Client: The target is an acetyltransferase from Bacillales: MLIDTNEKLIRTERLFMRKPSIEDIDEFYEIVKNNEVDKWLAVSRGMSREEAEQYVGKLIEHWNQNGFGVWLVFNTTTGEMMGHCGLRYIDGTKDVEIMYLLDLKFWGNGYATEAAQAAIQYAFHTMKINRLIARIRSANDKSKNVLEKSGFKYTQDVNHEGHQLSYYECKEFIIR

The starting minibinder is: MSKLEKVDKKAFELAEEKRKSGKYPVNYVIFIEKDEEDEDGEEYNVIIKFYKPGEIQYVFRYKM

Computed backbone of the complex, before any changes:
Amino acid sequence: MLIDTNEKLIRTERLFMRKPSIEDIDEFYEIVKNNEVDKWLAVSRGMSREEAEQYVGKLIEHWNQNGFGVWLVFNTTTGEMMGHCGLRYIDGTKDVEIMYLLDLKFWGNGYATEAAQAAIQYAFHTMKINRLIARIRSANDKSKNVLEKSGFKYTQDVNHEGHQLSYYECKEFIIR
Amino acid sequence: MSKLEKVDKKAFELAEEKRKSGKYPVNYVIFIEKDEEDEDGEEYNVIIKFYKPGEIQYVFRYKM
């Protein structure tokens, strides 16, 4: 019996986004093993293969448990995996956060903003929530720019286990 | 070509046609989900949403 992992597909002008599966681990690992700018994924120098496998497993588990999660992001023209973007619960709360990481070679083209905006629209339209959180390291100017372009507003800084994080919030506006 | 691939292509063509018409905001997103009520498992719900952040949104719904 085939398992259909593409049941919740998002497409934009340049991207398609689909649920992760275990067959994606090796390609995802190639993206995250040397990613110097992803301060969210627990290591400053990138992930080991074992860490990438465990991480993808957690993304899949979140989808299975909650019916929403983090998508893998692909270039619609080339089919190349570019990274991941999506939504997850903040542990111990019902708050939903957006998170994303694209391979460094795709930066500077508006792709992260395009993916983030698509995930935001999914949250507001499909999940019917009206508020999203984003958490980034305070020194991460690139992610700050993506969040601000996506309609997030800074709320506060928090020192969490020795890491300085900046919190951002995006609310769905009432149409007038 | 699989059914999903045909739906994806058609949905993209529809979205581009509407964007080029000039009647809607230029930003859009397409959601494609399998129709869980279709027992044969061959139909998809397609949502094409044109938006400006924080403003009026235009939503189009299809079964394909």
């Amino acid at each position: 019996m085939l398992i259909d992992t593409n049941e919740k597909l998002i497409r934009t002008e340049r991207l398609f986004m689909r649920k992760p599966s275990i067959e994606d681990i090796d390609e995802f690992y190639e993206i995250v093993k040397n990613n110097e700018v992803d301060k969210w994924l627990a290591v400053s120098r990138g992930m080991s293969r074992e860490e990438a496998e465990q991480y993808v497993g957690k993304l899949i588990e979140h989808w299975n448990q909650n019916g929403f999660g983090v998508w893998l992001v692909f270039n619609t023209t080339t089919g190349e995996m570019m990274g991941h973007c999506g939504l997850r619960y903040i542990d111990g709360t019902k708050d939903v956060e957006i998170m994303y990481l694209l391979d460094l070679k795709f930066w500077g083209n508006g792709y992260a903003t395009e993916a983030a905006q698509a995930a935001i629209q999914y949250a507001f339209h499909t999940m019917k929530i009206n508020r999203l959180i984003a958490r980034i390291r305070s020194a991460n100017d690139k992610s700050k720019n993506v969040l601000e372009k996506s309609g997030f507003k800074y709320t506060q800084d928090v020192n969490h286990e020795g890491h300085q994080l900046s919190y951002y919030e995006c609310k769905e506006f009432i149409i007038r | 070509m699989s059914k999903l691939e045909k739906v994806d292509k058609k949905a993209f063509e529809l979205a581009e046609e509407k964007r080029k018409s000039g009647k809607y905001p230029v930003n859009y997103v397409i959601f494609i989900e399998k129709d869980e009520e279709d027992e044969d498992g061959e139909e998809y719900n397609v949502i094409i949403k044109f938006y400006k952040p924080g403003e009026i949104q235009y939503v189009f719904r299809y079964k394909m």

Consultant: Every structure and effect on binding discussed here comes from computation rather than experiment.

Client: On the binder's first strand, E33 rests against target K8, while binder loop residue E55 grazes target I175. What consequence do E33->Q and E55->D have for predicted binding?

Consultant: Essentially none. Q33 still meets target K8, and D55 has no steady partner, so the charge at 33 seems dispensable. The starting design remains the parent, the one that receives the next mutations.

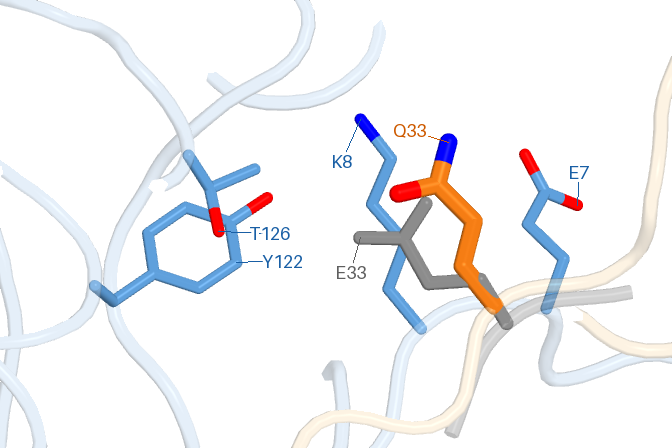
E33->Q near target K8 and Y122, with the old side chain gray, the new one orange and target residues blue. In every panel, a dashed line is a polar contact in that particular model; the discussion ignores those that don't recur across predictions.

Client: Binder F31, on the first strand, sits against target I10, Q121, Y122 and H125. How does F31->I change modelled binding?

Consultant: It leaves predicted binding about as is, and the parent stays. I31 keeps only target Y122, but new contacts elsewhere may compensate, including a salt bridge from binder R19 to target E13.

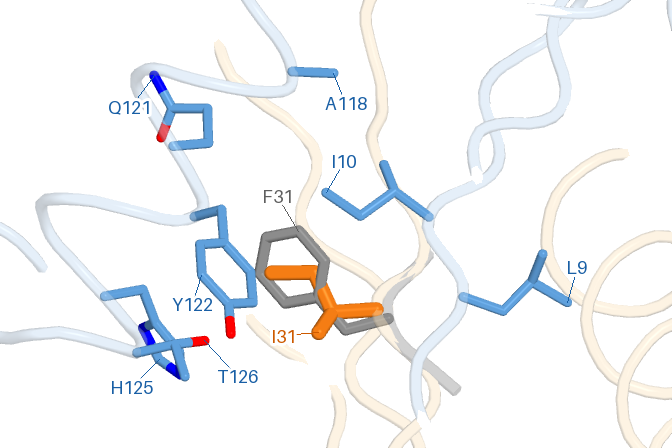
F31->I among target I10, Q121, Y122 and H125.

Client: Take F31->S at that same site, paired with G54->H in a binder loop that skims target F173. Would predicted binding be weaker than the parent's, or stronger?

Consultant: Much weaker, the prediction says. No reliable bound arrangement emerges. Small, polar serine probably cannot cover the hydrophobic patch, though the histidine may share the blame.

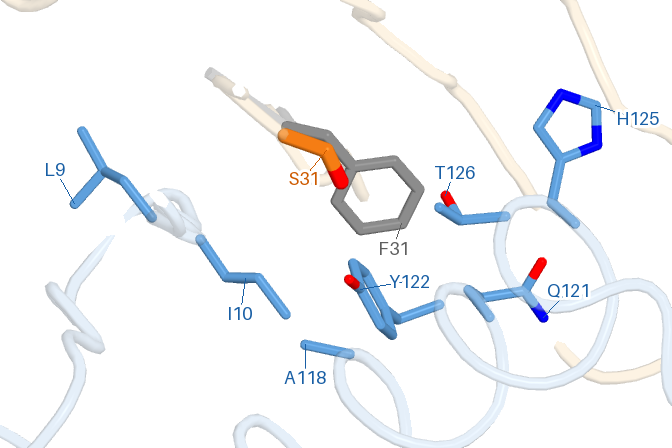
F31->S beside target I10, Q121 and Y122.

Client: Binder I30 lies against target R11, and their backbones share a hydrogen bond. Could I30->F boost predicted affinity, together with P53->N in a loop that brushes target Q117?

Consultant: No, predicted binding falls steeply, with no dependable complex. The bulky ring may disturb the pairing of the two strands, but losing proline could also matter.

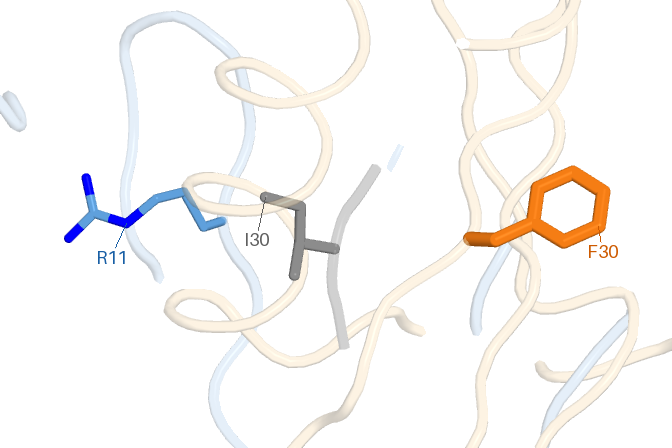
I30->F beside target R11, overlaid on the parent's pose.

Client: F31->Y adds a hydroxyl to the binder ring that touches target I10, Q121, Y122 and H125. What consequence does it have?

Consultant: Predicted binding becomes much weaker, and the binder's placement is uncertain. The site may lack room for the hydroxyl, or bury it without a hydrogen-bond partner.

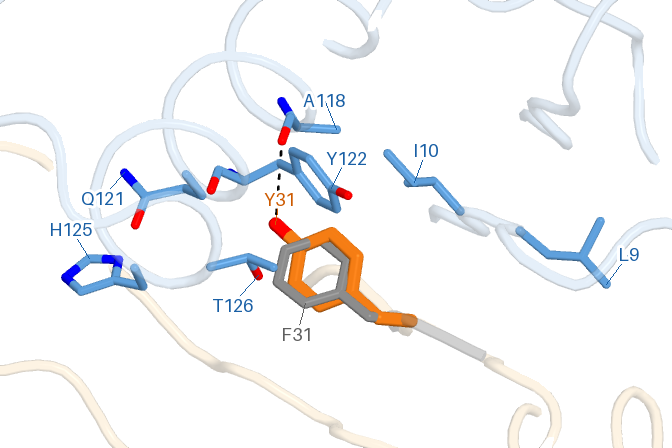
F31->Y among target I10, Y122 and H125.

Client: Binder K49, on the second strand, hydrogen-bonds to target Q121. How does K49->I change computed binding?

Consultant: It boosts predicted binding, and this variant becomes the parent. I49 nestles against target Q121 and H125. This helix face apparently suits a compact hydrophobic group better than a flexible, charged one.

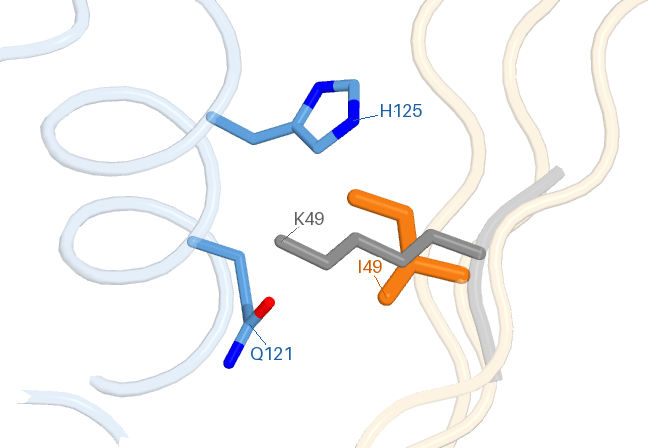
K49->I beside target Q121 and H125.

Client: Binder I47, on that same strand, touches target H125, and binder P53 now contacts target Q117. Would I47->T with P53->L be predicted to bind weaker than the parent, or stronger?

Consultant: Stronger, the prediction says, and both are carried forward. T47 has no steady contact, L53 reaches target G151, and binder Q57 gains a hydrogen bond to target H125. Leucine's reach may help, but neither mutation can be credited alone.

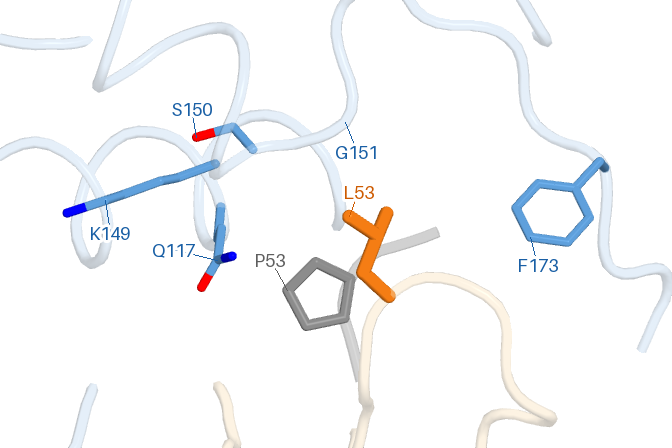
P53->L near target Q117, G151 and F173.

Client: Binder V29 fits against target A118 and Q121, next to the pairing of binder I30 with target R11. Could V29->M with I30->R boost modelled affinity?

Consultant: No, expected binding drops greatly, and no convincing complex forms. Methionine may crowd the target helix, while arginine may repel target R11.

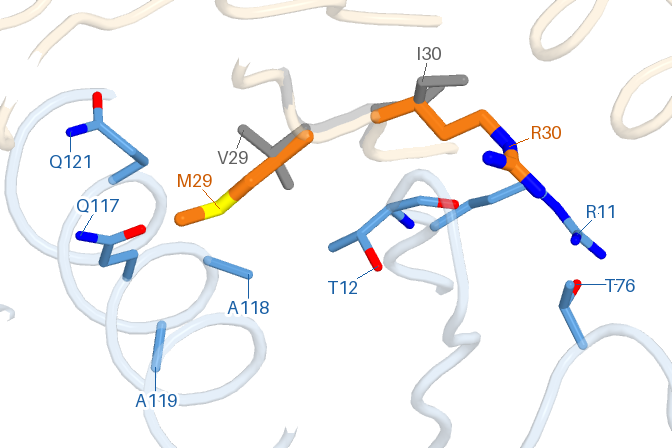
V29->M and I30->R near target R11, A118 and Q121, overlaid on the parent's pose.

Client: Binder Y28 lies against target T12 and E13, and binder E55 just reaches target F173. What do Y28->Q and E55->F do to computed binding?

Consultant: Predicted binding is about unchanged, so the parent stays. Q28 only grazes target T12, and F55 target I174. Binder E16 no longer sits near the like-charged target E13, which may offset the lost packing.

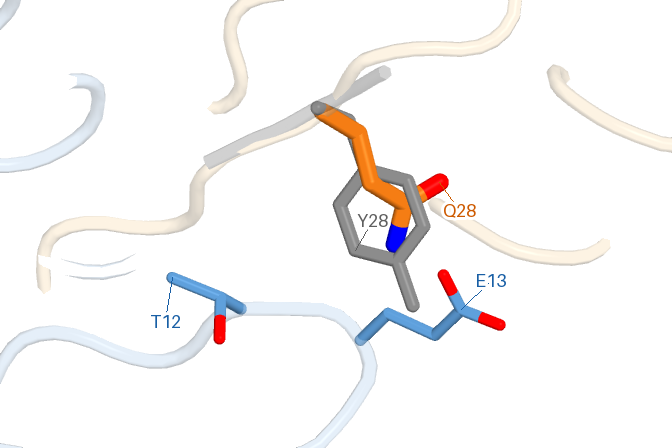
Y28->Q beside target T12 and E13.

Client: Binder D8, in the helix, forms a salt bridge with target R11. Binder Y51, on the second strand, touches target Q117 and Q121, hydrogen-bonding to the former. How do D8->I and Y51->F change predicted binding?

Consultant: They boost modelled binding, giving a new parent. I8 meets target F16, and F51 keeps both glutamine contacts without the hydrogen bond. Binder I32 gains a backbone bond to target K8, and binder K34 trades one with target E7 for a salt bridge to target D4. Hydrophobic packing may outweigh the lost polar contacts, though each mutation's share is unknown.

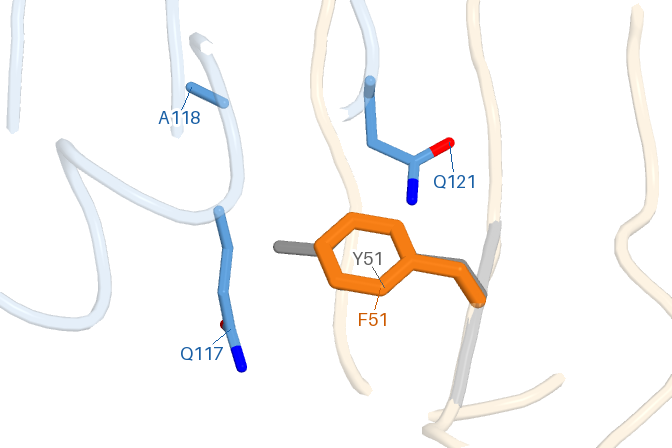
Y51->F beside target Q117, A118 and Q121.

Client: Binder I32 makes backbone hydrogen bonds to target K8 and L9. Would the I32->V variant's predicted binding be weaker or stronger?

Consultant: Probably neither; the predictions are roughly equal, and I32 stays. Valine keeps both bonds, plausibly because it is also beta-branched and suits a strand.

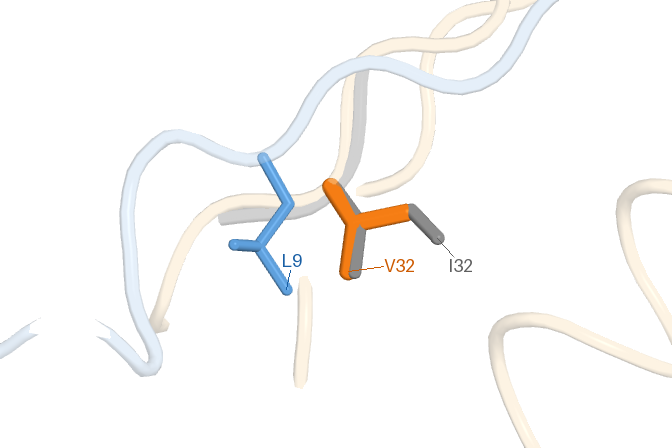
I32->V next to target L9.

Client: Could I30->W, against target R11, boost computed affinity alongside E33->T, where the glutamate lightly touches target K8, Y122 and T126?

Consultant: No, it is predicted to reduce binding severely, and the computed placement is unreliable. Every variant with a larger residue at 30 has fared badly, suggesting limited room, although each carries a second mutation.

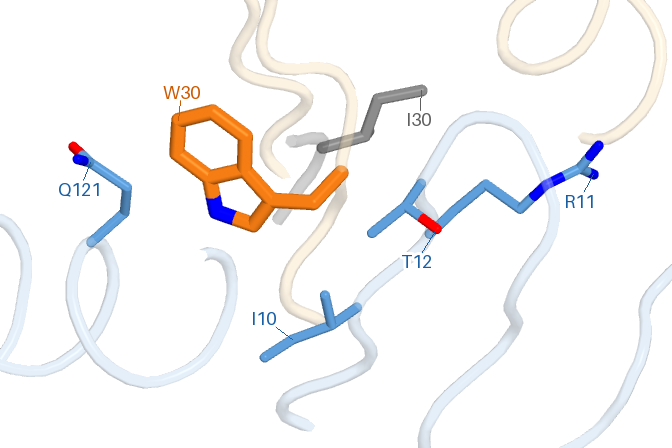
I30->W near target I10, R11 and T12, overlaid on the parent's pose.

Client: Binder K34 forms a salt bridge with target D4 and leans on target E7. What consequence does K34->H have?

Consultant: Predicted binding becomes far weaker. H34 finds no steady partner, and the backbone bond from binder I32 to target K8 disappears. Shorter and mostly uncharged, histidine probably cannot hold this acidic loop.

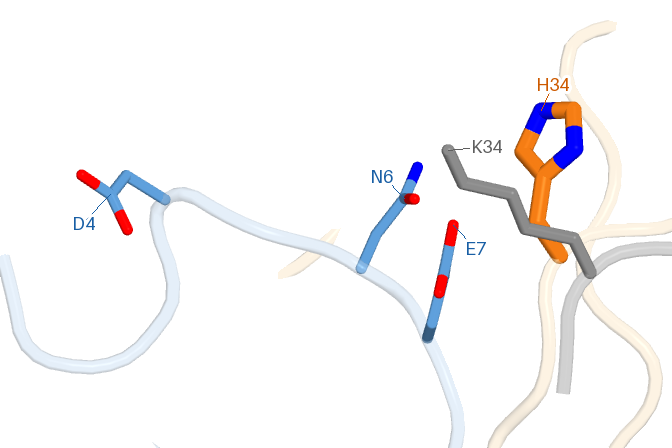
K34->H near target D4, N6 and E7.

Client: Binder I32 pairs with the target strand, and binder F51 covers target Q117 and Q121. How do I32->K and F51->M change modelled binding?

Consultant: They badly erode predicted binding, with no trustworthy bound structure. Lysine may unsettle the strand, or methionine may poorly replace the flat ring.

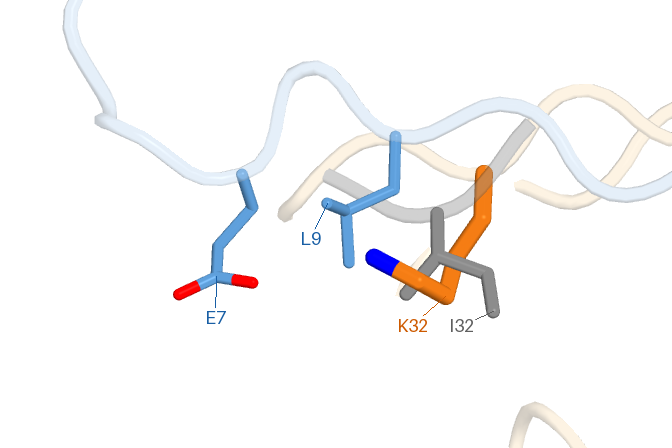
I32->K beside target E7 and L9.

Client: Binder V29 contacts target A118 and Q121, and binder I49 contacts target H125. Would V29->E with I49->V make predicted binding weaker or stronger?

Consultant: Far weaker, by prediction, and the binder finds no clear position. Burying a charge against target A118 is a plausible cause, though shortening residue 49 could contribute.

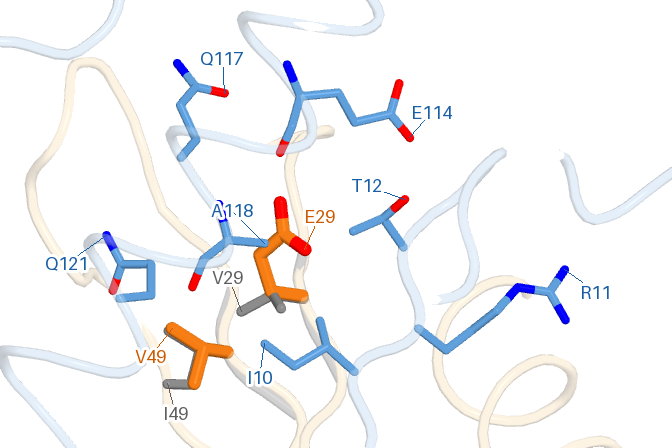
V29->E and I49->V with target A118 and Q121, overlaid on the parent's pose.

Client: Binder F31 touches target I10, Q121 and Y122, while binder I32 bonds to target K8 and L9. Could F31->W with I32->L boost predicted affinity?

Consultant: No, a large loss is expected. W31 keeps target I10 and Y122, while L32 touches and bonds to target L9 but loses K8. An oversized ring or the loss of beta-branching may distort the strand pairing.

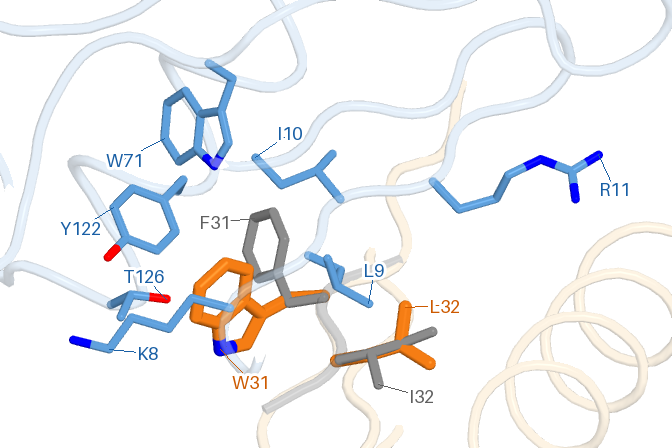
F31->W and I32->L near target K8, L9, I10 and Y122.

Client: What follows from V29->A, facing target A118 and Q121, combined with I32->V along target K8 and L9?

Consultant: Predicted binding hardly changes, and the parent stays. A29 retains target A118, and V32 keeps both backbone bonds. A small nonpolar residue seems sufficient at 29.

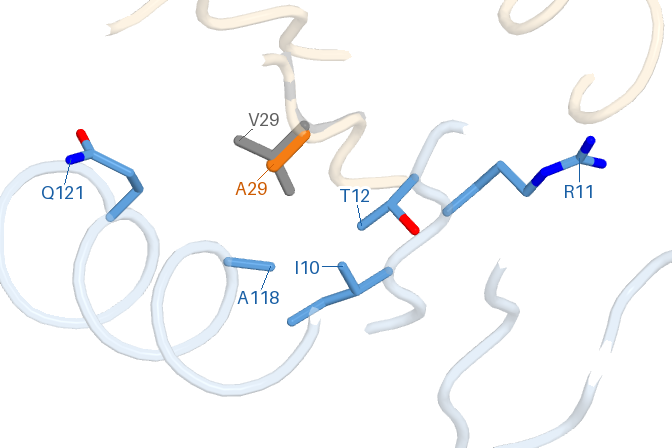
V29->A near target A118 and Q121.

Client: Which design is best overall?

Consultant: The one carrying D8->I, I47->T, K49->I, Y51->F and P53->L. It has a confidently modelled interface and is predicted to bind far better than the start: MSKLEKVIKKAFELAEEKRKSGKYPVNYVIFIEKDEEDEDGEEYNVTIIFFKLGEIQYVFRYKM

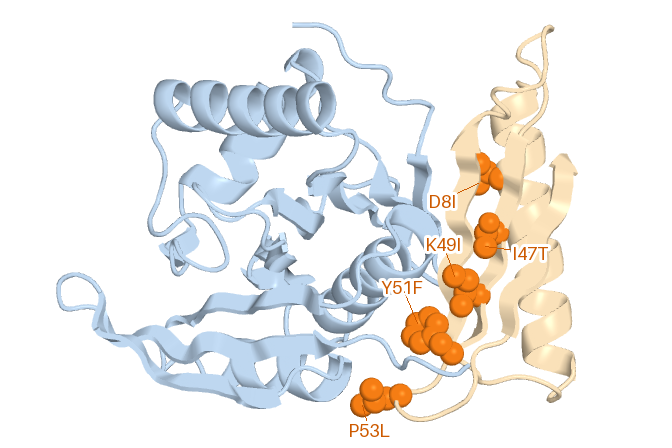
The final complex, with the target pale blue, the binder pale orange and side chains that differ from the start as orange spheres.

Client: What does this target want from a binder?

Consultant: The predictions favor a strand that pairs with target K8, L9 and R11 through binder positions 30 and 32, with isoleucine at 30 and isoleucine or valine at 32. Position 29 suits valine or alanine, 31 suits phenylalanine or isoleucine, and 34 calls for lysine facing target D4.

Around that strand, they favor hydrophobic side chains: binder I49 against target H125 and, on evidence from paired mutations, binder I8, F51 and L53 against target F16, Q117 and G151 respectively. They argue against tyrosine at 31 and histidine at 34. Less certainly, since other mutations came along, they disfavor long or charged residues at 29, bulky ones at 30, serine or tryptophan at 31, and lysine or leucine at 32.